# Side-chain replacements in a minibinder against a DUF5615 protein

The target is a DUF5615 domain-containing protein from Cytophagales.

Target sequence: MIELLADENVEGRVIRLLRSEGYTVTSIQETLGGVADETVLKTAVSSATVLLTGDSDFGKLHFQKGHIHSGILFYRLPKITSEEKGQIILRTLRDYSDKLINAFTVVTAKKVRIRKL

Starting binder sequence: NRKEERRERRRRLLEKFKRKYERELRREIEGFSEEDRREIEEEMRNQFESIIENYEEYYGDAEVSEEKIESDVEFVAEAIRAVIEDYQ

All structures and binding outcomes here are computed predictions, not measurements.

## 1. D72E and V83I

In the starting binder, D72 hydrogen-bonds to target H62 and touches target F63, while binder V83 rests against target F58. The replacements are predicted to be neutral. Both longer side chains keep these contacts, consistent with their conserved chemistry, and the starting design remains the current lead.

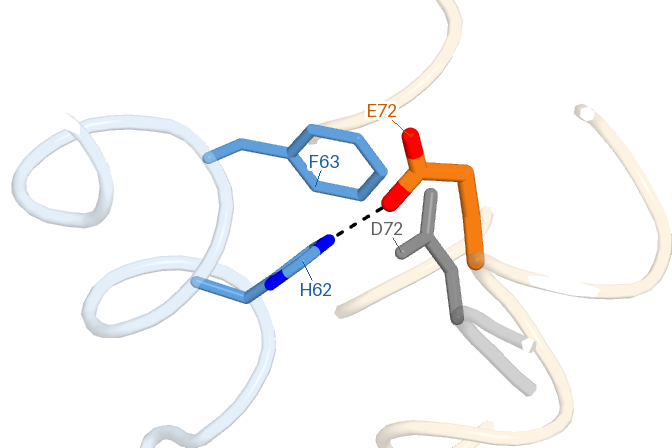
D72E beside target H62 and F63, with the old side chain gray, the new one orange and target residues blue. In every panel, a dashed line is a polar contact in that particular model; a bond that most other predictions lack is treated as absent in the text.

## 2. E5R, I51F and N54G

Binder E5 has no persistent target contact, I51 lies against target F63, and N54 grazes the surrounding surface. The mutant ranks level with the current lead and is not kept. F51 still meets target F63, suggesting room for another hydrophobic shape.

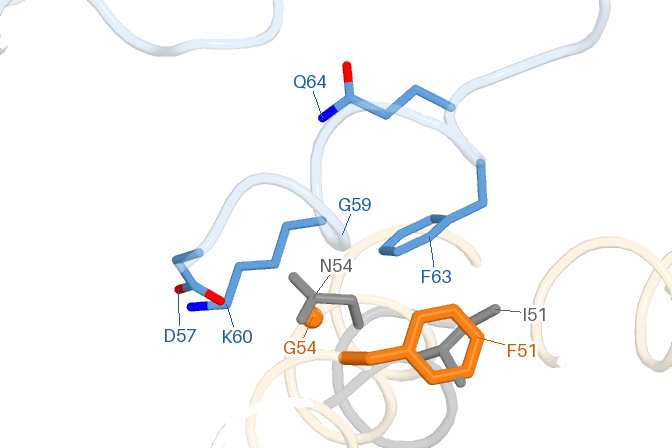
N54G and I51F near target G59, F63 and Q64.

## 3. Y21F, S50W and N54F

Binder Y21 makes no lasting target contact, S50 hydrogen-bonds to target D57, and N54 brushes the same region. The predicted effect is negative. No reliable binding arrangement emerges, perhaps because large aromatic groups fit poorly beside target D57 and K60.

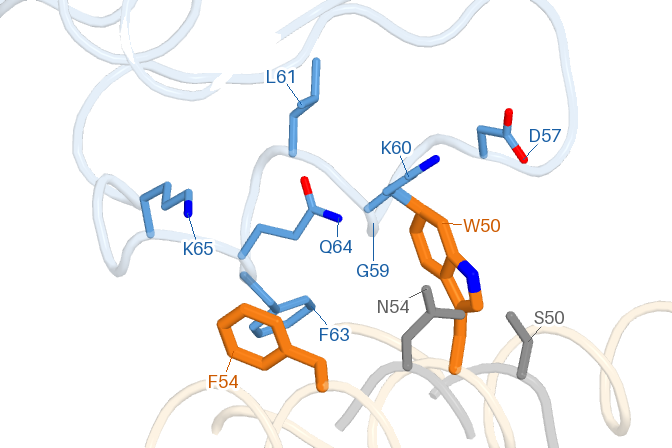
S50W and N54F near target D57, K60 and F63.

## 4. E43L, A82Q and V83Q

Binder E43 skims target S56, while A82 and V83 contact target V106 and F58, respectively. This mutant ranks lower and cannot be placed with confidence. Longer, polar glutamines may be unsuited to those nonpolar contacts.

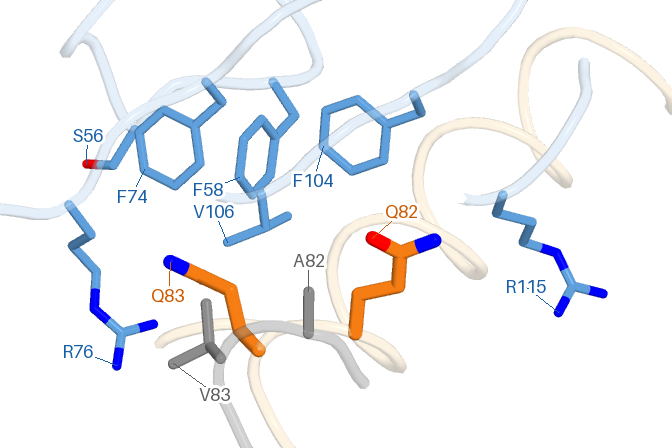
A82Q and V83Q near target F58, R76 and V106.

## 5. Q47M and I52M

Binder Q47 hydrogen-bonds to the backbone of target S56 and F58, whereas I52 has no consistent target partner. Predicted binding is essentially unchanged, and neither replacement is retained. M47 touches both target residues without hydrogen bonds, so those bonds appear dispensable, although a new salt bridge from binder E43 to target R76 may compensate.

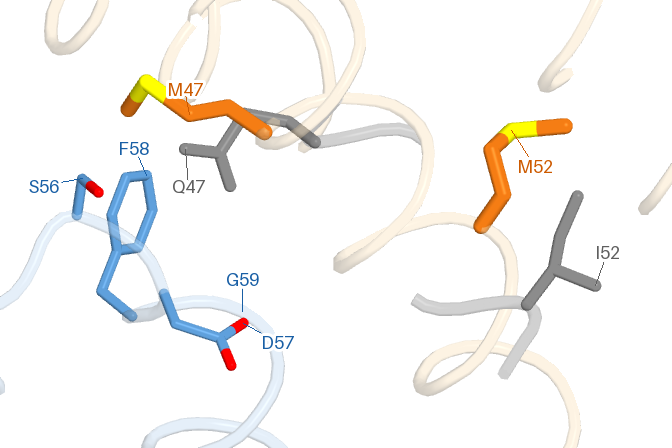
Q47M and I52M with target S56 and F58.

## 6. I51E and V83N

Binder I51 and V83 lie against target F63 and F58, respectively. The pair is predicted to be deleterious. The binding mode becomes uncertain, plausibly because charged or polar groups are costly to bury against aromatic rings.

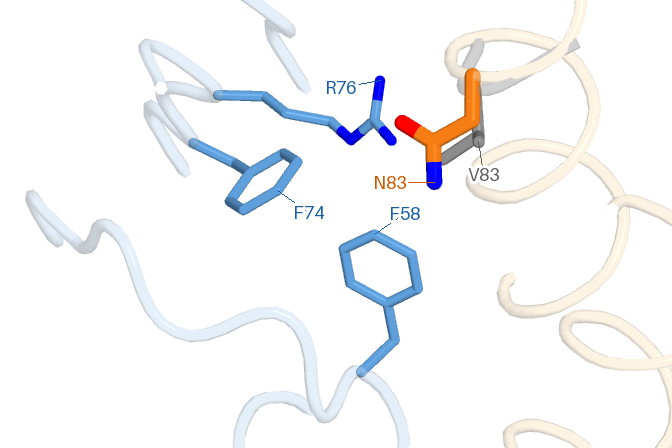
V83N, overlaid on the current lead's pose, near target F58, F74 and R76.

## 7. Q47K and I51A

Binder Q47 bonds to the target backbone at S56 and F58, and I51 contacts target F63. The ranking hardly moves, leaving the starting design as the current lead. K47 hydrogen-bonds to target S56, while A51 only grazes target F63, suggesting that bulk at position 51 is not essential here.

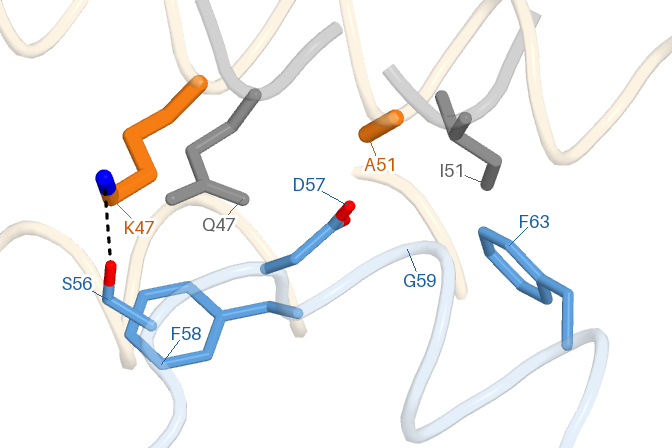
Q47K and I51A near target S56, F58 and F63.

## 8. F75M, A82K and D86N

Binder F75 sits among target H62, I72, F104 and L117, A82 touches target V106, and D86 forms a salt bridge with target R76. The mutant is predicted to bind more weakly and has no dependable pose. Removing an acid and adding a lysine near target arginines may be unfavorable, but the three effects cannot be separated.

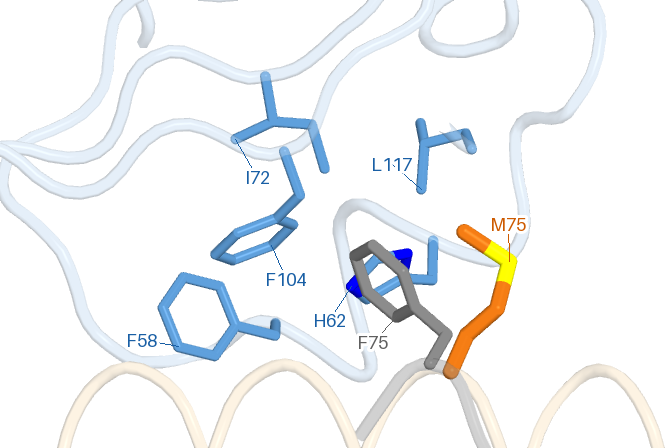
F75M among target H62, I72, F104 and L117.

## 9. N54D and F75M

Binder N54 lightly touches the target around D57 and F63, and F75 contacts target H62, I72, F104 and L117. The predicted effect is positive, and this mutant becomes the current lead.

M75 keeps contact with target H62 and F104, while D54 settles against target F63 despite the nearby negative charge of target D57. These contacts do not clearly explain the gain. The result does suggest that A82K or D86N, rather than F75M, hurt mutant 8.

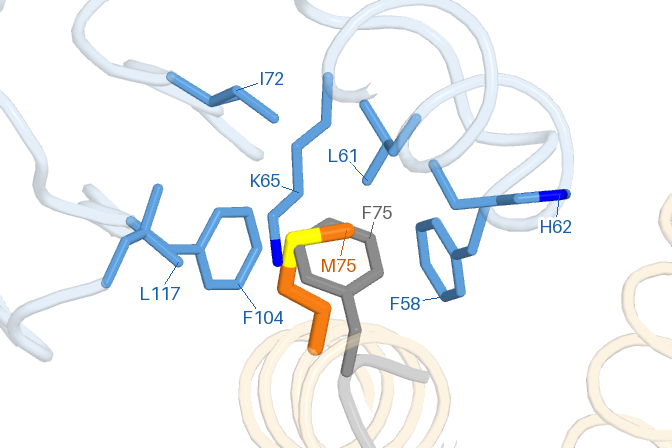
F75M with target F58, H62 and F104.

## 10. Q47M, M75R and V83L

In the current lead, Q47 contacts target S56 and F58, M75 meets target H62 and F104, and V83 touches target R76. The replacements are predicted to destabilize the complex greatly, and its geometry is unresolved. Since Q47M and a similar change at position 83 were tolerated earlier, the likeliest cause is the charge of R75 in a largely hydrophobic site.

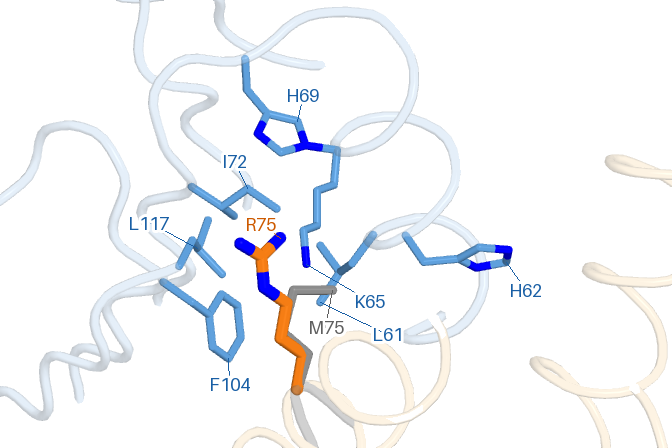
M75R, overlaid on the current lead's pose, near target H62, I72 and F104.

## 11. Q47K, S71R and A79I

Binder Q47 hydrogen-bonds to target S56, S71 scarcely reaches target L117, and A79 contacts target F58 and F74. The mutant ranks far higher, and all three replacements are carried forward.

K47 bonds to target S56, R71 lies along target L117, and I79 spans target F74 and F104. Binder M75 also gains contact with target F58. Fuller hydrophobic packing at positions 71 and 79 is a plausible reason, as Q47K brought no gain in mutant 7, though no replacement is tested alone.

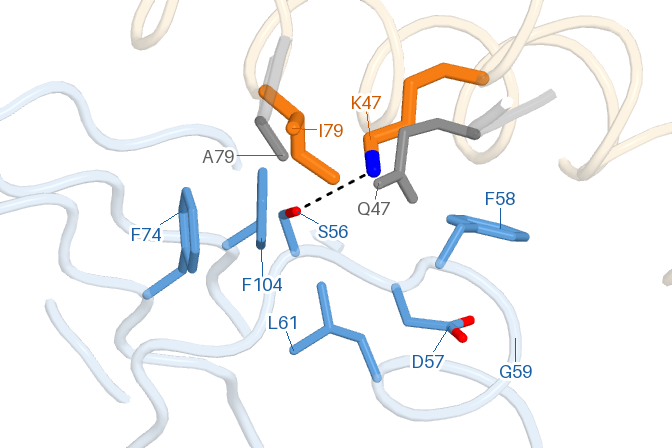
A79I and Q47K near target S56, F58, F74 and F104.

## 12. Y55F, K68R and A82E

Binder Y55 leans on target F63, K68 hydrogen-bonds to target H62, and A82 abuts target R76. The predicted effect is strongly negative, with no trustworthy pose. Two replacements are conservative, so suspicion falls on glutamate at position 82, where space may be limited.

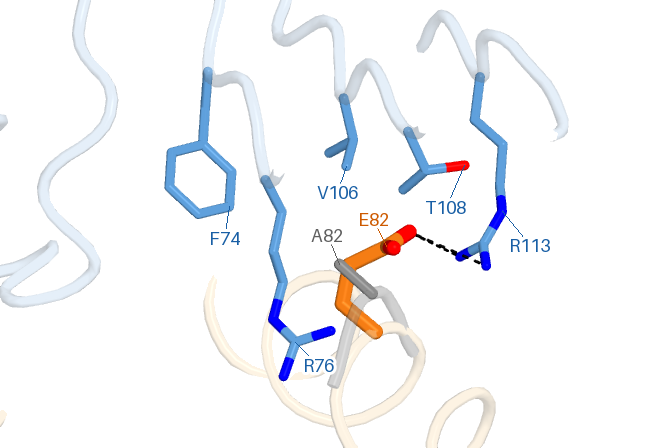
A82E near target R76, V106 and R113.

## 13. V76R and A82D

Binder V76 contacts target F58, and binder A82 contacts target R76. Much weaker binding is predicted, even though the new arginine forms a salt bridge with target D57 and the new aspartate forms one with target R76. These pairs probably do not repay the cost of putting charges into closely packed positions. Binder E85 also loses its hold on target T108.

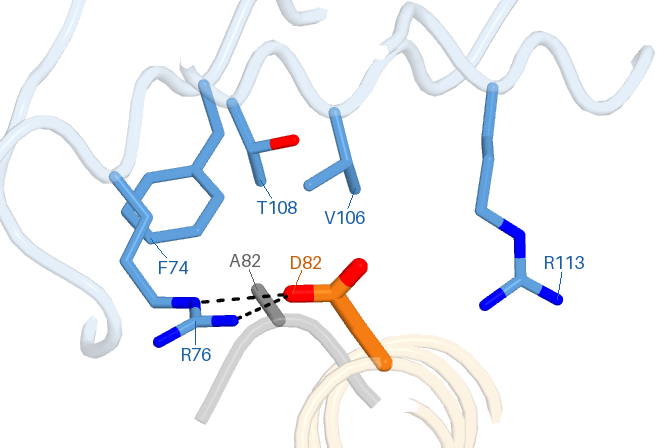
A82D near target F74, R76 and T108.

## 14. S50K, Y59K and D86E

Binder S50 now lacks a stable target contact, Y59 touches target F63, and D86 pairs with target R76. The combination is predicted to be beneficial and becomes the current lead.

K50 adds a salt bridge to target D57, K59 still reaches target F63, and E86 lies against target R76 while preserving the charge pair. Binder Y58 gains a hydrogen bond to target Q64. Better charge matching around the hydrophobic contacts may account for the gain.

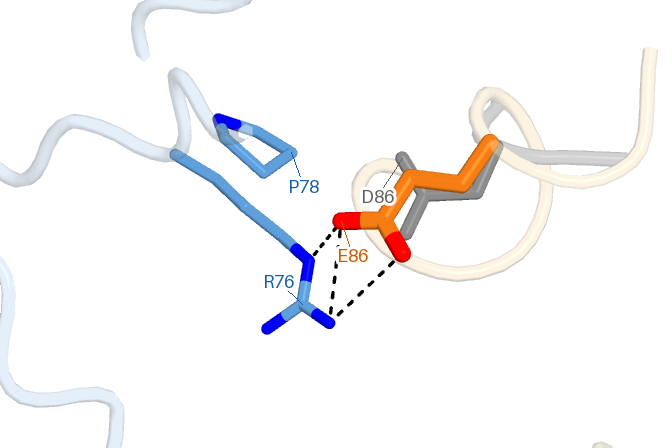
D86E beside target R76 and P78.

## 15. K50Q, Y58Q and E86N

Binder K50 and E86 form salt bridges with target D57 and R76, respectively, and Y58 engages target F63 and Q64. This mutant ranks far lower. Q50 keeps only a hydrogen bond to target D57, Q58 loses target Q64, and N86 hardly reaches target R76. Losing both salt bridges along with the aromatic ring probably explains the drop.

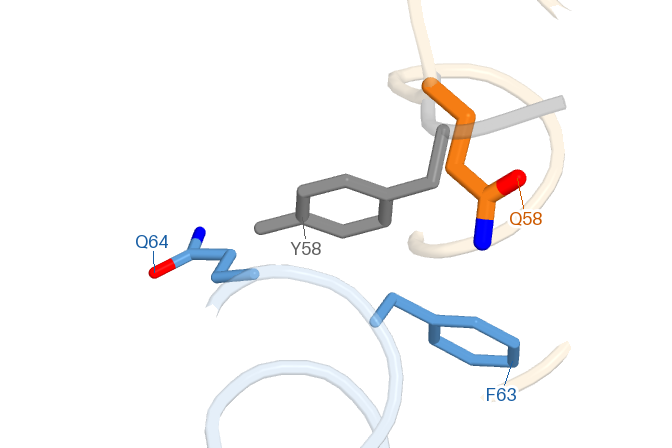
Y58Q beside target F63 and Q64.

## 16. R81Y and E85R

Binder R81 grazes target R113, while E85 forms a salt bridge with it and hydrogen-bonds to target T108. The pair is predicted to destabilize the complex. Y81 remains marginal, but R85 loses both interactions and sits near target K111 and R113, making charge repulsion a likely cause.

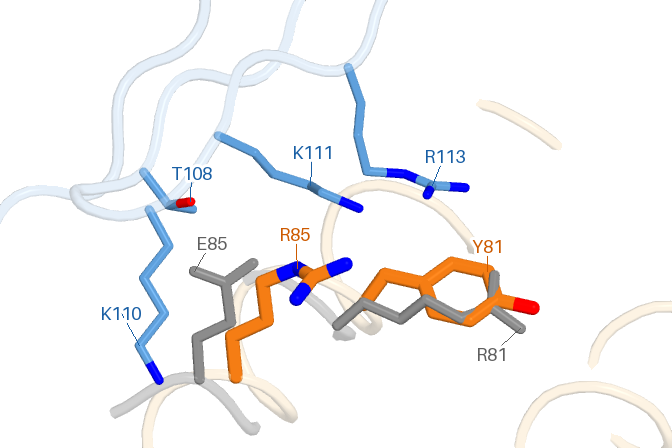
E85R and R81Y near target T108, K111 and R113.

## 17. D72S, E78Q and A82E

Binder D72 hydrogen-bonds to target H62 and touches target F58, E78 pairs with target R113 and R115, and A82 meets target R76. The replacements are predicted to be highly deleterious. S72 shifts to target F63, and Q78 touches target F104 and R115 without salt bridges. E82 gains a bridge to target R113, apparently too little to offset the losses.

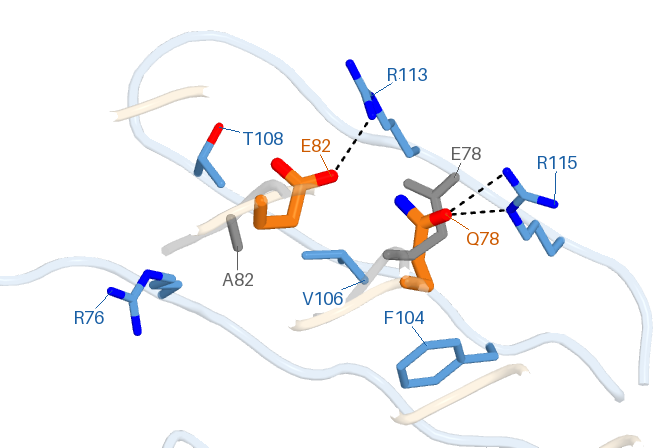
E78Q and A82E near target R76, R113 and R115.

## 18. I51F, Y55I and E86Y

Binder I51 contacts target F58, Y55 contacts target F63, and E86 pairs with target R76. The mutant ranks lower than the current lead. F51 and I55 both meet target F63, while Y86 turns to target P78 and K79. The salt bridges to target R76 and D57 disappear, which may outweigh the new contacts.

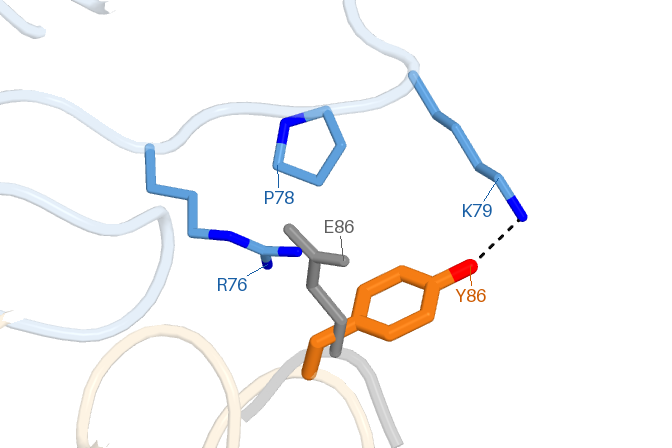
E86Y near target R76, P78 and K79.

## Final design and target preferences

Mutant 14 is the best design overall, ranking far higher than the start with a confidently predicted interface. It carries Q47K, S50K, N54D, Y59K, S71R, F75M, A79I and D86E.

Final binder sequence: NRKEERRERRRRLLEKFKRKYERELRREIEGFSEEDRREIEEEMRNKFEKIIEDYEEYKGDAEVSEEKIERDVEMVAEIIRAVIEEYQ

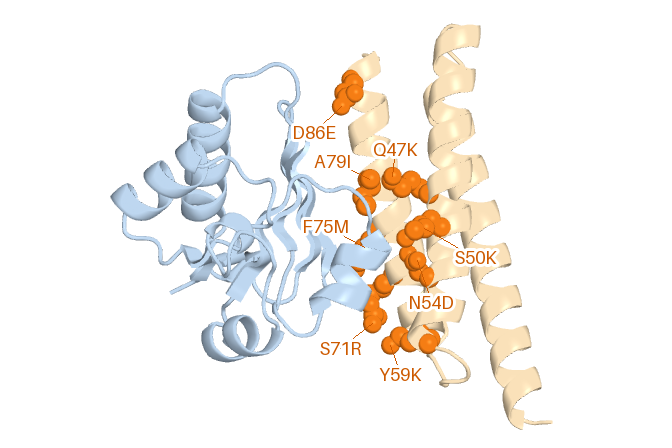
The final complex, with the target pale blue, the binder pale orange and side chains that differ from the start as orange spheres.

The predictions favor a hydrophobic center on the binder's second and third helices. Binder I51, M75, V76 and I79 cover target F58, F74 and F104, while binder Y55 and Y58 meet target F63. Small A82 and nonpolar V83 suit the binder surface facing target R76.

Around this center, the predictions favor complementary charges: a base at binder position 50 for target D57, and acids at binder positions 74, 78, 85 and 86 for target R115, R113 and R76. Binder K47 supplies a hydrogen bond to target S56, as binder K68 and D72 do to target H62.

The predictions disfavor enlarging binder position 82, placing arginine at 75 or 76, making 83 polar, and removing the acids at 78, 85 or 86. Because every mutant combines replacements, these preferences are inferences. Together they suggest adding salt bridges only where the hydrophobic packing stays intact.